A glutamate on one helix of the target, the antibiotic biosynthesis monooxygenase from Actinomycetes, meets three side chains of the starting binder at once: two arginines and a leucine.

Target sequence: MIHLYLHACVLPGRRADLERFLVEARPVYEEPDGVSVRLQWSLDDPDAFVEIMDYPDDASYRRDQLRVESDPRMRALLARWHDLLASGPVVTVFEDVPIDPSAR

Starting minibinder, 80 residues: QELSFEEQFARFRGMPPEAFERNLRWQRLFFEEKRDRVRAILESGRVDGESERELRRYLARIERSLEEIRELEEELLASQ

In silico complex, binder last:
Amino acid sequence: MIHLYLHACVLPGRRADLERFLVEARPVYEEPDGVSVRLQWSLDDPDAFVEIMDYPDDASYRRDQLRVESDPRMRALLARWHDLLASGPVVTVFEDVPIDPSAR
Amino acid sequence: QELSFEEQFARFRGMPPEAFERNLRWQRLFFEEKRDRVRAILESGRVDGESERELRRYLARIERSLEEIRELEEELLASQ
């Protein structure tokens, strides 16, 4: 499974707006099979968050990167998301690694 | 607080090419949407003179950021 981490901060007072936005955006974000979105608030900075996109595999991740720029619905949602942010996100990508004995 | 271009993008130069390209793309998307929003407000004709001057200064900073992103994207493409 591939995880895209979007690290950003909301503008002051916009935490609830981000949560409401994601409730509305979730069905569109999650339309591709196996794609999910999650949100995590920082315990150290009340305005800082990570938005997490989970993908079944690399192919699903790569298709979604194209979808973000090419789908008018995604572009419209992205514009609304940006209005809540102090700055553009920092983006990192991770792959799950099994750590149980049977994963060998 | 607004970050300078040098401070904001300098950290991306140390990333592997894939991560560098990915972060530039997300920054480009952000600044393009901000540019479009500010342009629409200015074109509406509904802002007063002081607000207009502030928005035009902000737009100029957005446009400089997009130009620097474009130059970095070209540099990255040329290195492949």
């Amino acid at each position: 499974m591939i995880h895209l981490y979007l690290h950003a901060c909301v503008l002051p007072g916009r935490r609830a707006d981000l949560e409401r936005f994601l409730v509305e955006a979730r069905p569109v974000y999650e339309e591709p099979d196996g794609v999910s979105v999650r949100l995590q608030w920082s315990l150290d900075d009340p305005d800082a968050f990570v938005e997490i996109m989970d993908y079944p595999d690399d192919a699903s991740y790569r298709r979604d990167q194209l979808r973000v720029e090419s789908d008018p619905r995604m572009r419209a949602l992205l514009a609304r998301w940006h209005d809540l942010l102090a700055s553009g996100p920092v983006v990192t990508v991770f792959e799950d690694v099994p750590i149980d004995p049977s994963a060998r | 607080q607004e970050l300078s271009f040098e401070e904001q993008f300098a950290r991306f130069r140390g990333m592997p090419p894939e991560a560098f390209e990915r972060n530039l793309r997300w920054q480009r998307l952000f600044f393009e949407e901000k540019r479009d929003r500010v342009r629409a407000i200015l074109e509406s004709g509904r802002v007063d003179g002081e607000s207009e001057r502030e928005l035009r200064r902000y737009l100029a900073r957005i446009e400089r950021s997009l130009e620097e992103i474009r130059e970095l994207e070209e540099e990255l493409l040329a290195s492949q």

That glutamate is E69. The binder's second helix runs past it, over the target's hydrophobic L6, L78 and V91, and on toward the target's R75, H82 and D83. All structures and outcomes here are computed, and none has been checked by experiment. Each step makes one mutation in the current lead, the best binder so far.

## Step 1: V38T

V38T leaves the ranking essentially unchanged. Neither valine nor threonine holds a steady target contact from this position on helix 2, so the added hydroxyl probably matters little to the interface. The starting design remains the lead.

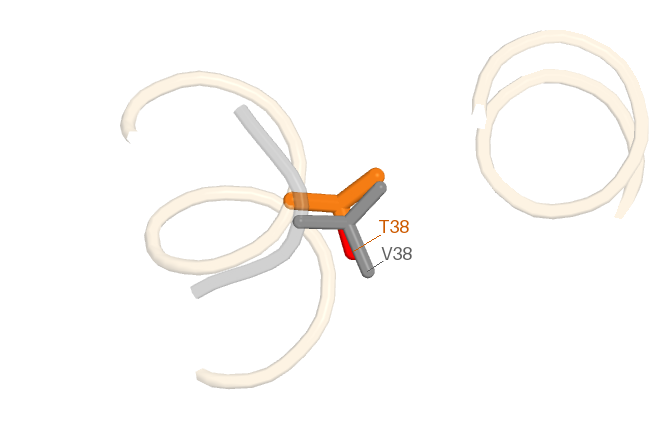
V38T, with the old side chain gray and the new one orange; target residues, blue in close-ups, are too distant to appear here. These views use one predicted model apiece and draw its polar contacts as dashes; some don't hold up in repeat predictions, and the text doesn't count them.

## Step 2: R22F

R22F ranks lower and is dropped. On helix 2, the arginine rests against the target's strand residues V91 and V93. Phenylalanine keeps both and adds target L4, but the binder's R25 and L29 stop packing against target E69. The ring may gain its contact by shifting the helix.

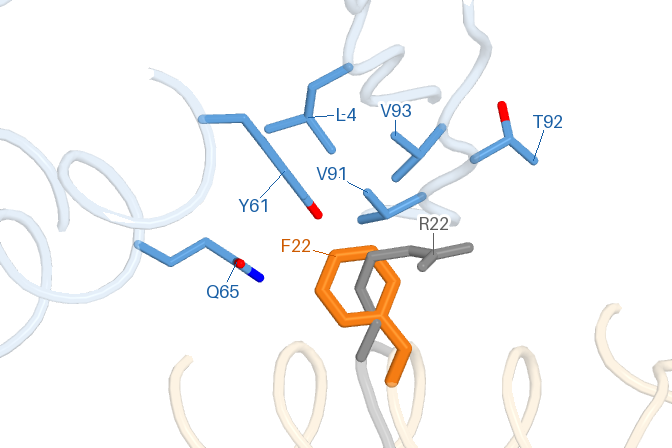
R22F beside target L4, Y61, Q65, V91, T92 and V93.

## Step 3: F30N

F30N is predicted to weaken binding greatly, so F30 stays. From helix 2, its ring lies against target H82, S87 and G88. With asparagine, the binder cannot be placed reliably, which suggests that a small polar amide is a poor substitute for this broad nonpolar surface.

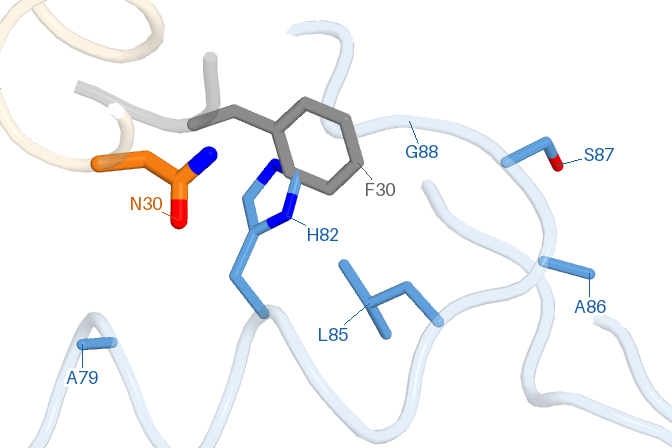
F30N with target A79, H82, L85, A86, S87 and G88.

## Step 4: L29F

The predicted effect of L29F is neutral, and leucine is retained. This helix 2 position trades packing against target E69 for V68 and R75 while keeping L78. The binder's F30 gains contacts, but its R25, W26 and Q27 lose some, so the changes may cancel.

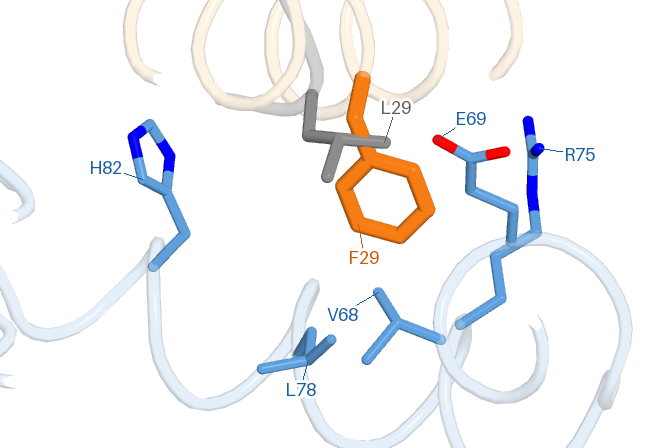
L29F among target V68, E69, R75, L78 and H82.

## Step 5: Q27M

Q27M ranks level with the current lead and is not adopted. The helix 2 glutamine hydrogen-bonds to the backbone of target G88 and P89, whereas methionine finds no lasting partner. New contacts from the binder's L3 and Q8 to the target loop at A86 and S87 may compensate.

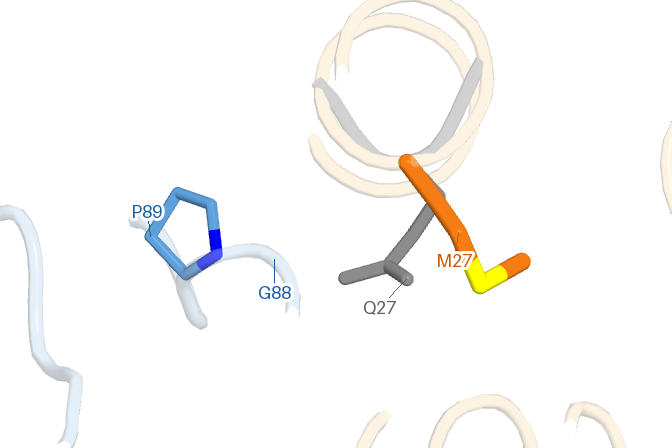
Q27M next to target G88 and P89.

## Step 6: F30Q

F30Q ranks far lower and is discarded. The ring's packing against target H82, S87 and G88 again gives way to an uncertain binding geometry. Since glutamine is longer than asparagine, extra reach evidently does not make an amide suit this spot.

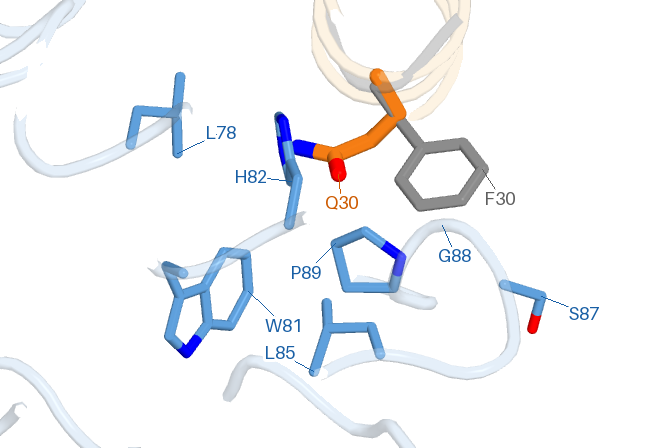
F30Q laid onto the earlier design's pose, with target L78, W81, H82, L85, S87, G88 and P89.

## Step 7: Q8I

Q8I is expected to enhance affinity and becomes the current lead. Glutamine on helix 1 has no stable contact, while isoleucine reaches target S87 and V90, and the binder's E2 meets target A86. The branched hydrocarbon plausibly extends the interface enough to outweigh losses on helix 2, including W26's contact with target L78 and R28's salt bridge to target E69.

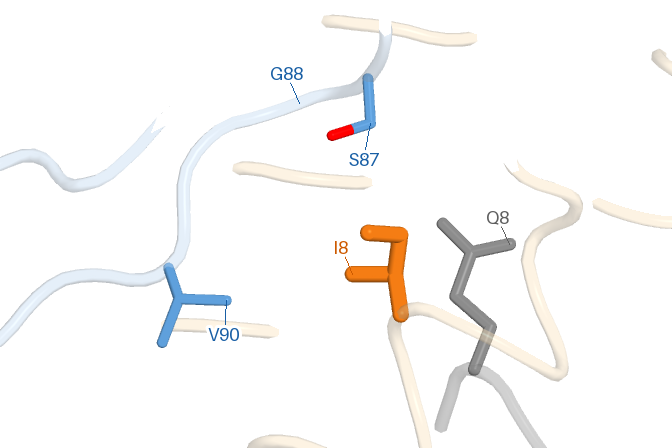
Q8I near target S87, G88 and V90.

## Step 8: K34H

K34H has a strongly negative predicted effect, and lysine is kept. In the current lead, this helix 2 lysine hydrogen-bonds to the backbone of target H82 and pairs with target D83. Histidine, shorter and mostly uncharged, only grazes them. The binder's I8 also leaves target S87, and new salt bridges elsewhere apparently cannot offset these losses.

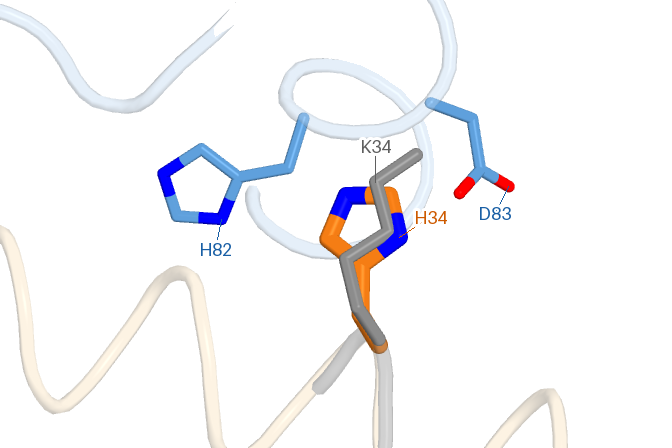
K34H facing target H82 and D83.

## Step 9: R25M

R25M is expected to reduce affinity and is set aside. On helix 2, a salt bridge to target E69 becomes simple packing, and a neutral side chain is probably a poorer partner for that carboxylate. The binder's R28 regains its own bridge to E69, but other contacts go, including binder K34's hydrogen bond to target H82.

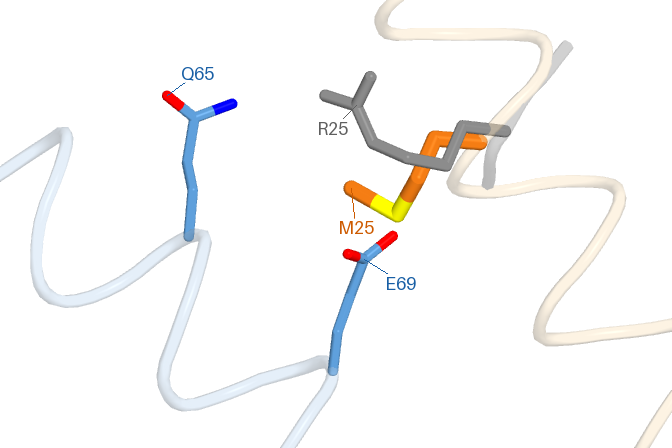
R25M alongside target Q65 and E69.

## Step 10: E33D

E33D is predicted to strengthen binding and joins Q8I in the current lead. Before the mutation, the helix 2 glutamate touches target A79 but sits near the like-charged target D83, without the bridge to target R75 seen in the starting design. Aspartate keeps A79, restores that bridge, and both packs against and hydrogen-bonds to target H82.

Being one methylene shorter seems to position the same charge better. Elsewhere, the binder's E18 and R28 gain salt bridges to target R62 and E69 respectively, while its K34 loses the one to D83.

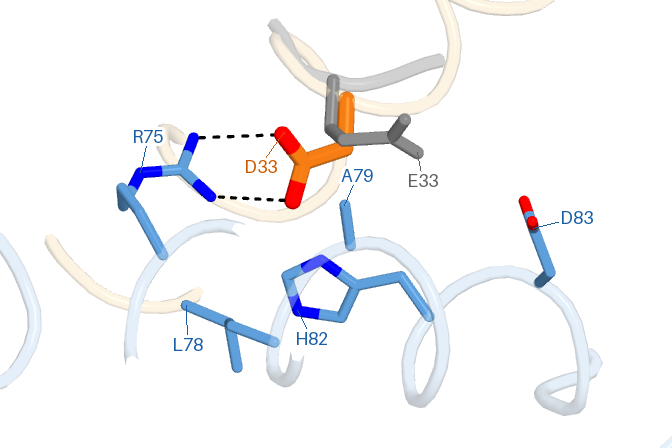
E33D among target R75, L78, A79, H82 and D83.

## Step 11: W26L

With W26L the design ranks lower, so tryptophan remains. Its large indole projects from helix 2 across target L6, L78, P89 and V91. Leucine reaches only V91, suggesting that this hydrophobic patch calls for size as well as nonpolar character.

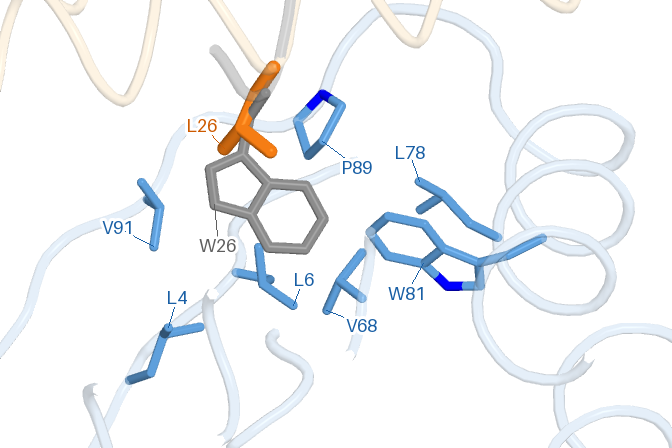
W26L with target L4, L6, V68, L78, W81, P89 and V91.

## Step 12: K34H

K34H, now made alongside D33, is predicted to weaken binding and is not kept. Here lysine only brushes target H82, D83 and L85, and histidine gains a hydrogen bond to the H82 backbone, so the local contacts do not explain the decline. The cost may lie elsewhere: binder D33 stops packing against H82, and binder I8 loses target S87, as in step 8.

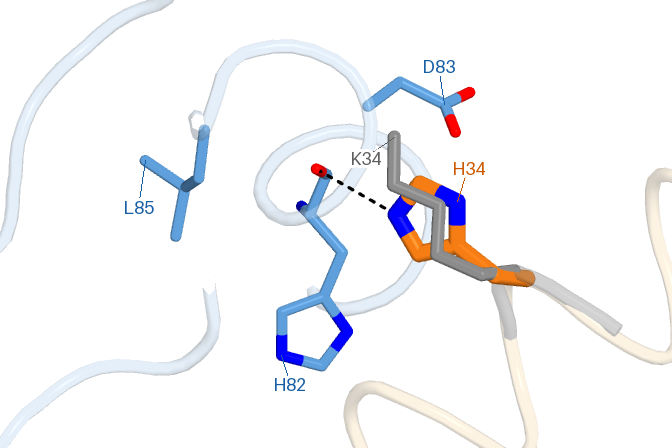
K34H beside target H82, D83 and L85.

## Step 13: R28H

R28H makes no appreciable difference to the ranking, and the lead stands. Histidine gives up this helix 2 position's salt bridge to target E69 and forms no steady replacement. The bridge appears dispensable, perhaps because the binder's R25 pairs with the same glutamate.

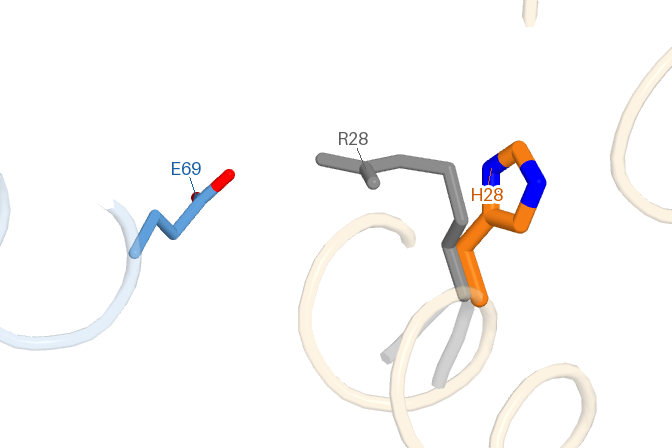
R28H near target E69.

## Step 14: D33V

A large drop in affinity is expected from D33V, so aspartate stays. Valine still sits against target A79 and H82, but can form neither the salt bridge to target R75 nor the hydrogen bond to H82. Those polar interactions probably account for much of aspartate's value.

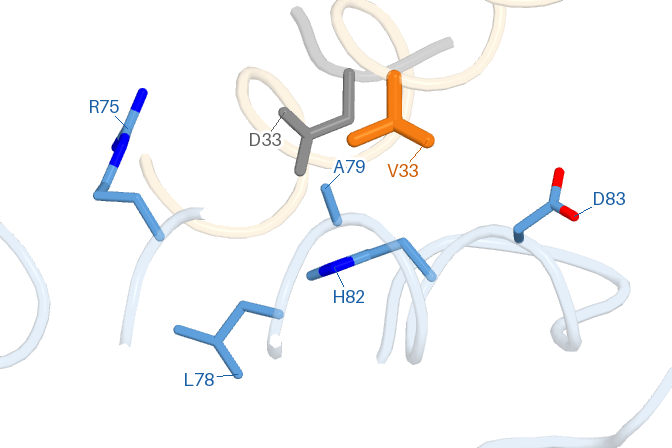
D33V with target R75, L78, A79, H82 and D83.

## Step 15: R37K

R37K ranks about even with the current lead, which keeps its arginine. Lysine preserves the salt bridge from helix 2 to target D83 and adds packing there, while binder D33 loses its packing against target H82. Either positive side chain seems to serve.

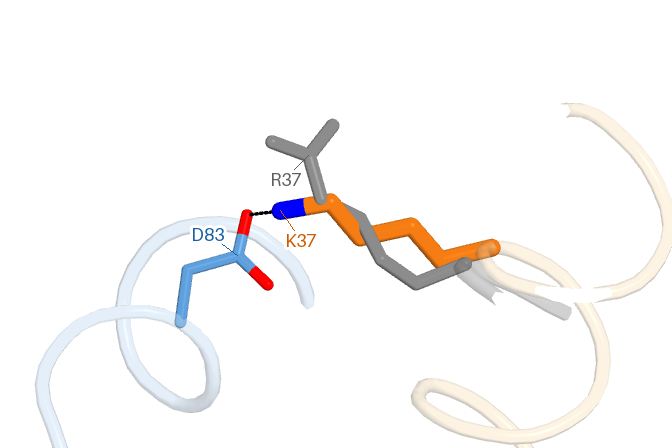
R37K opposite target D83.

## Step 16: Q1G

Q1G is neutral in its predicted effect and is not carried forward. At the binder's N-terminal loop, glutamine has no persistent contact and glycine merely skims target A86, consistent with a peripheral position.

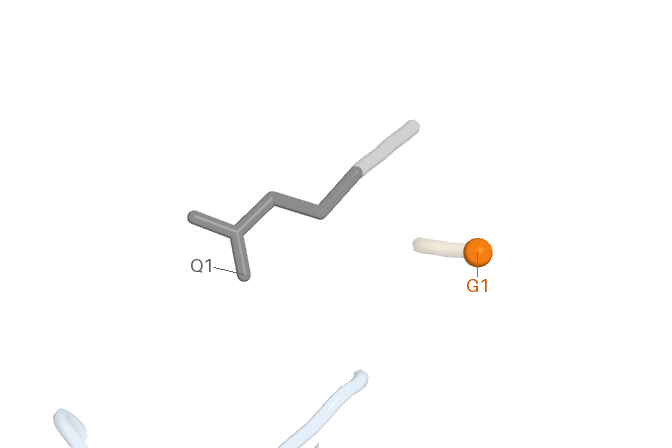
Q1G, with the old binder laid onto the new pose and no target residue close enough to draw.

## What the predictions favor

The best design overall carries Q8I and E33D, ranks far higher than the start, and has a confidently predicted interface.

Final sequence: QELSFEEIFARFRGMPPEAFERNLRWQRLFFEDKRDRVRAILESGRVDGESERELRRYLARIERSLEEIRELEEELLASQ

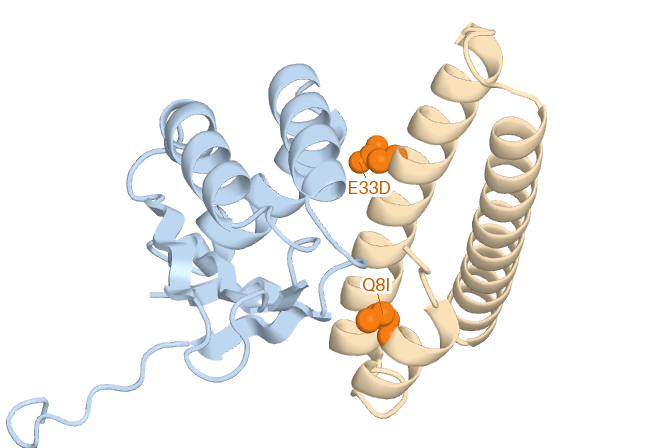
The whole final complex, with the target pale blue, the binder pale orange, and the side chains changed by Q8I and E33D as orange spheres.

The predictions favor a binder helix with large aromatic side chains at its center: W26 over target L6, L78, P89 and V91, and F30 against target H82, S87 and G88. On helix 1, they prefer nonpolar isoleucine to glutamine at position 8, next to target S87.

Around this core they favor well-placed charges: a short acid at binder position 33 for target R75 and H82, arginine at 25 for target E69, and arginine or lysine at 37 for target D83. Binder positions 1, 27, 28, 29 and 38 each tolerate the one substitution tried.

The changes to avoid, on these predictions, are polar amides at binder position 30, valine at 33 and histidine at 34, followed by leucine at 26, methionine at 25 and phenylalanine in place of arginine at 22.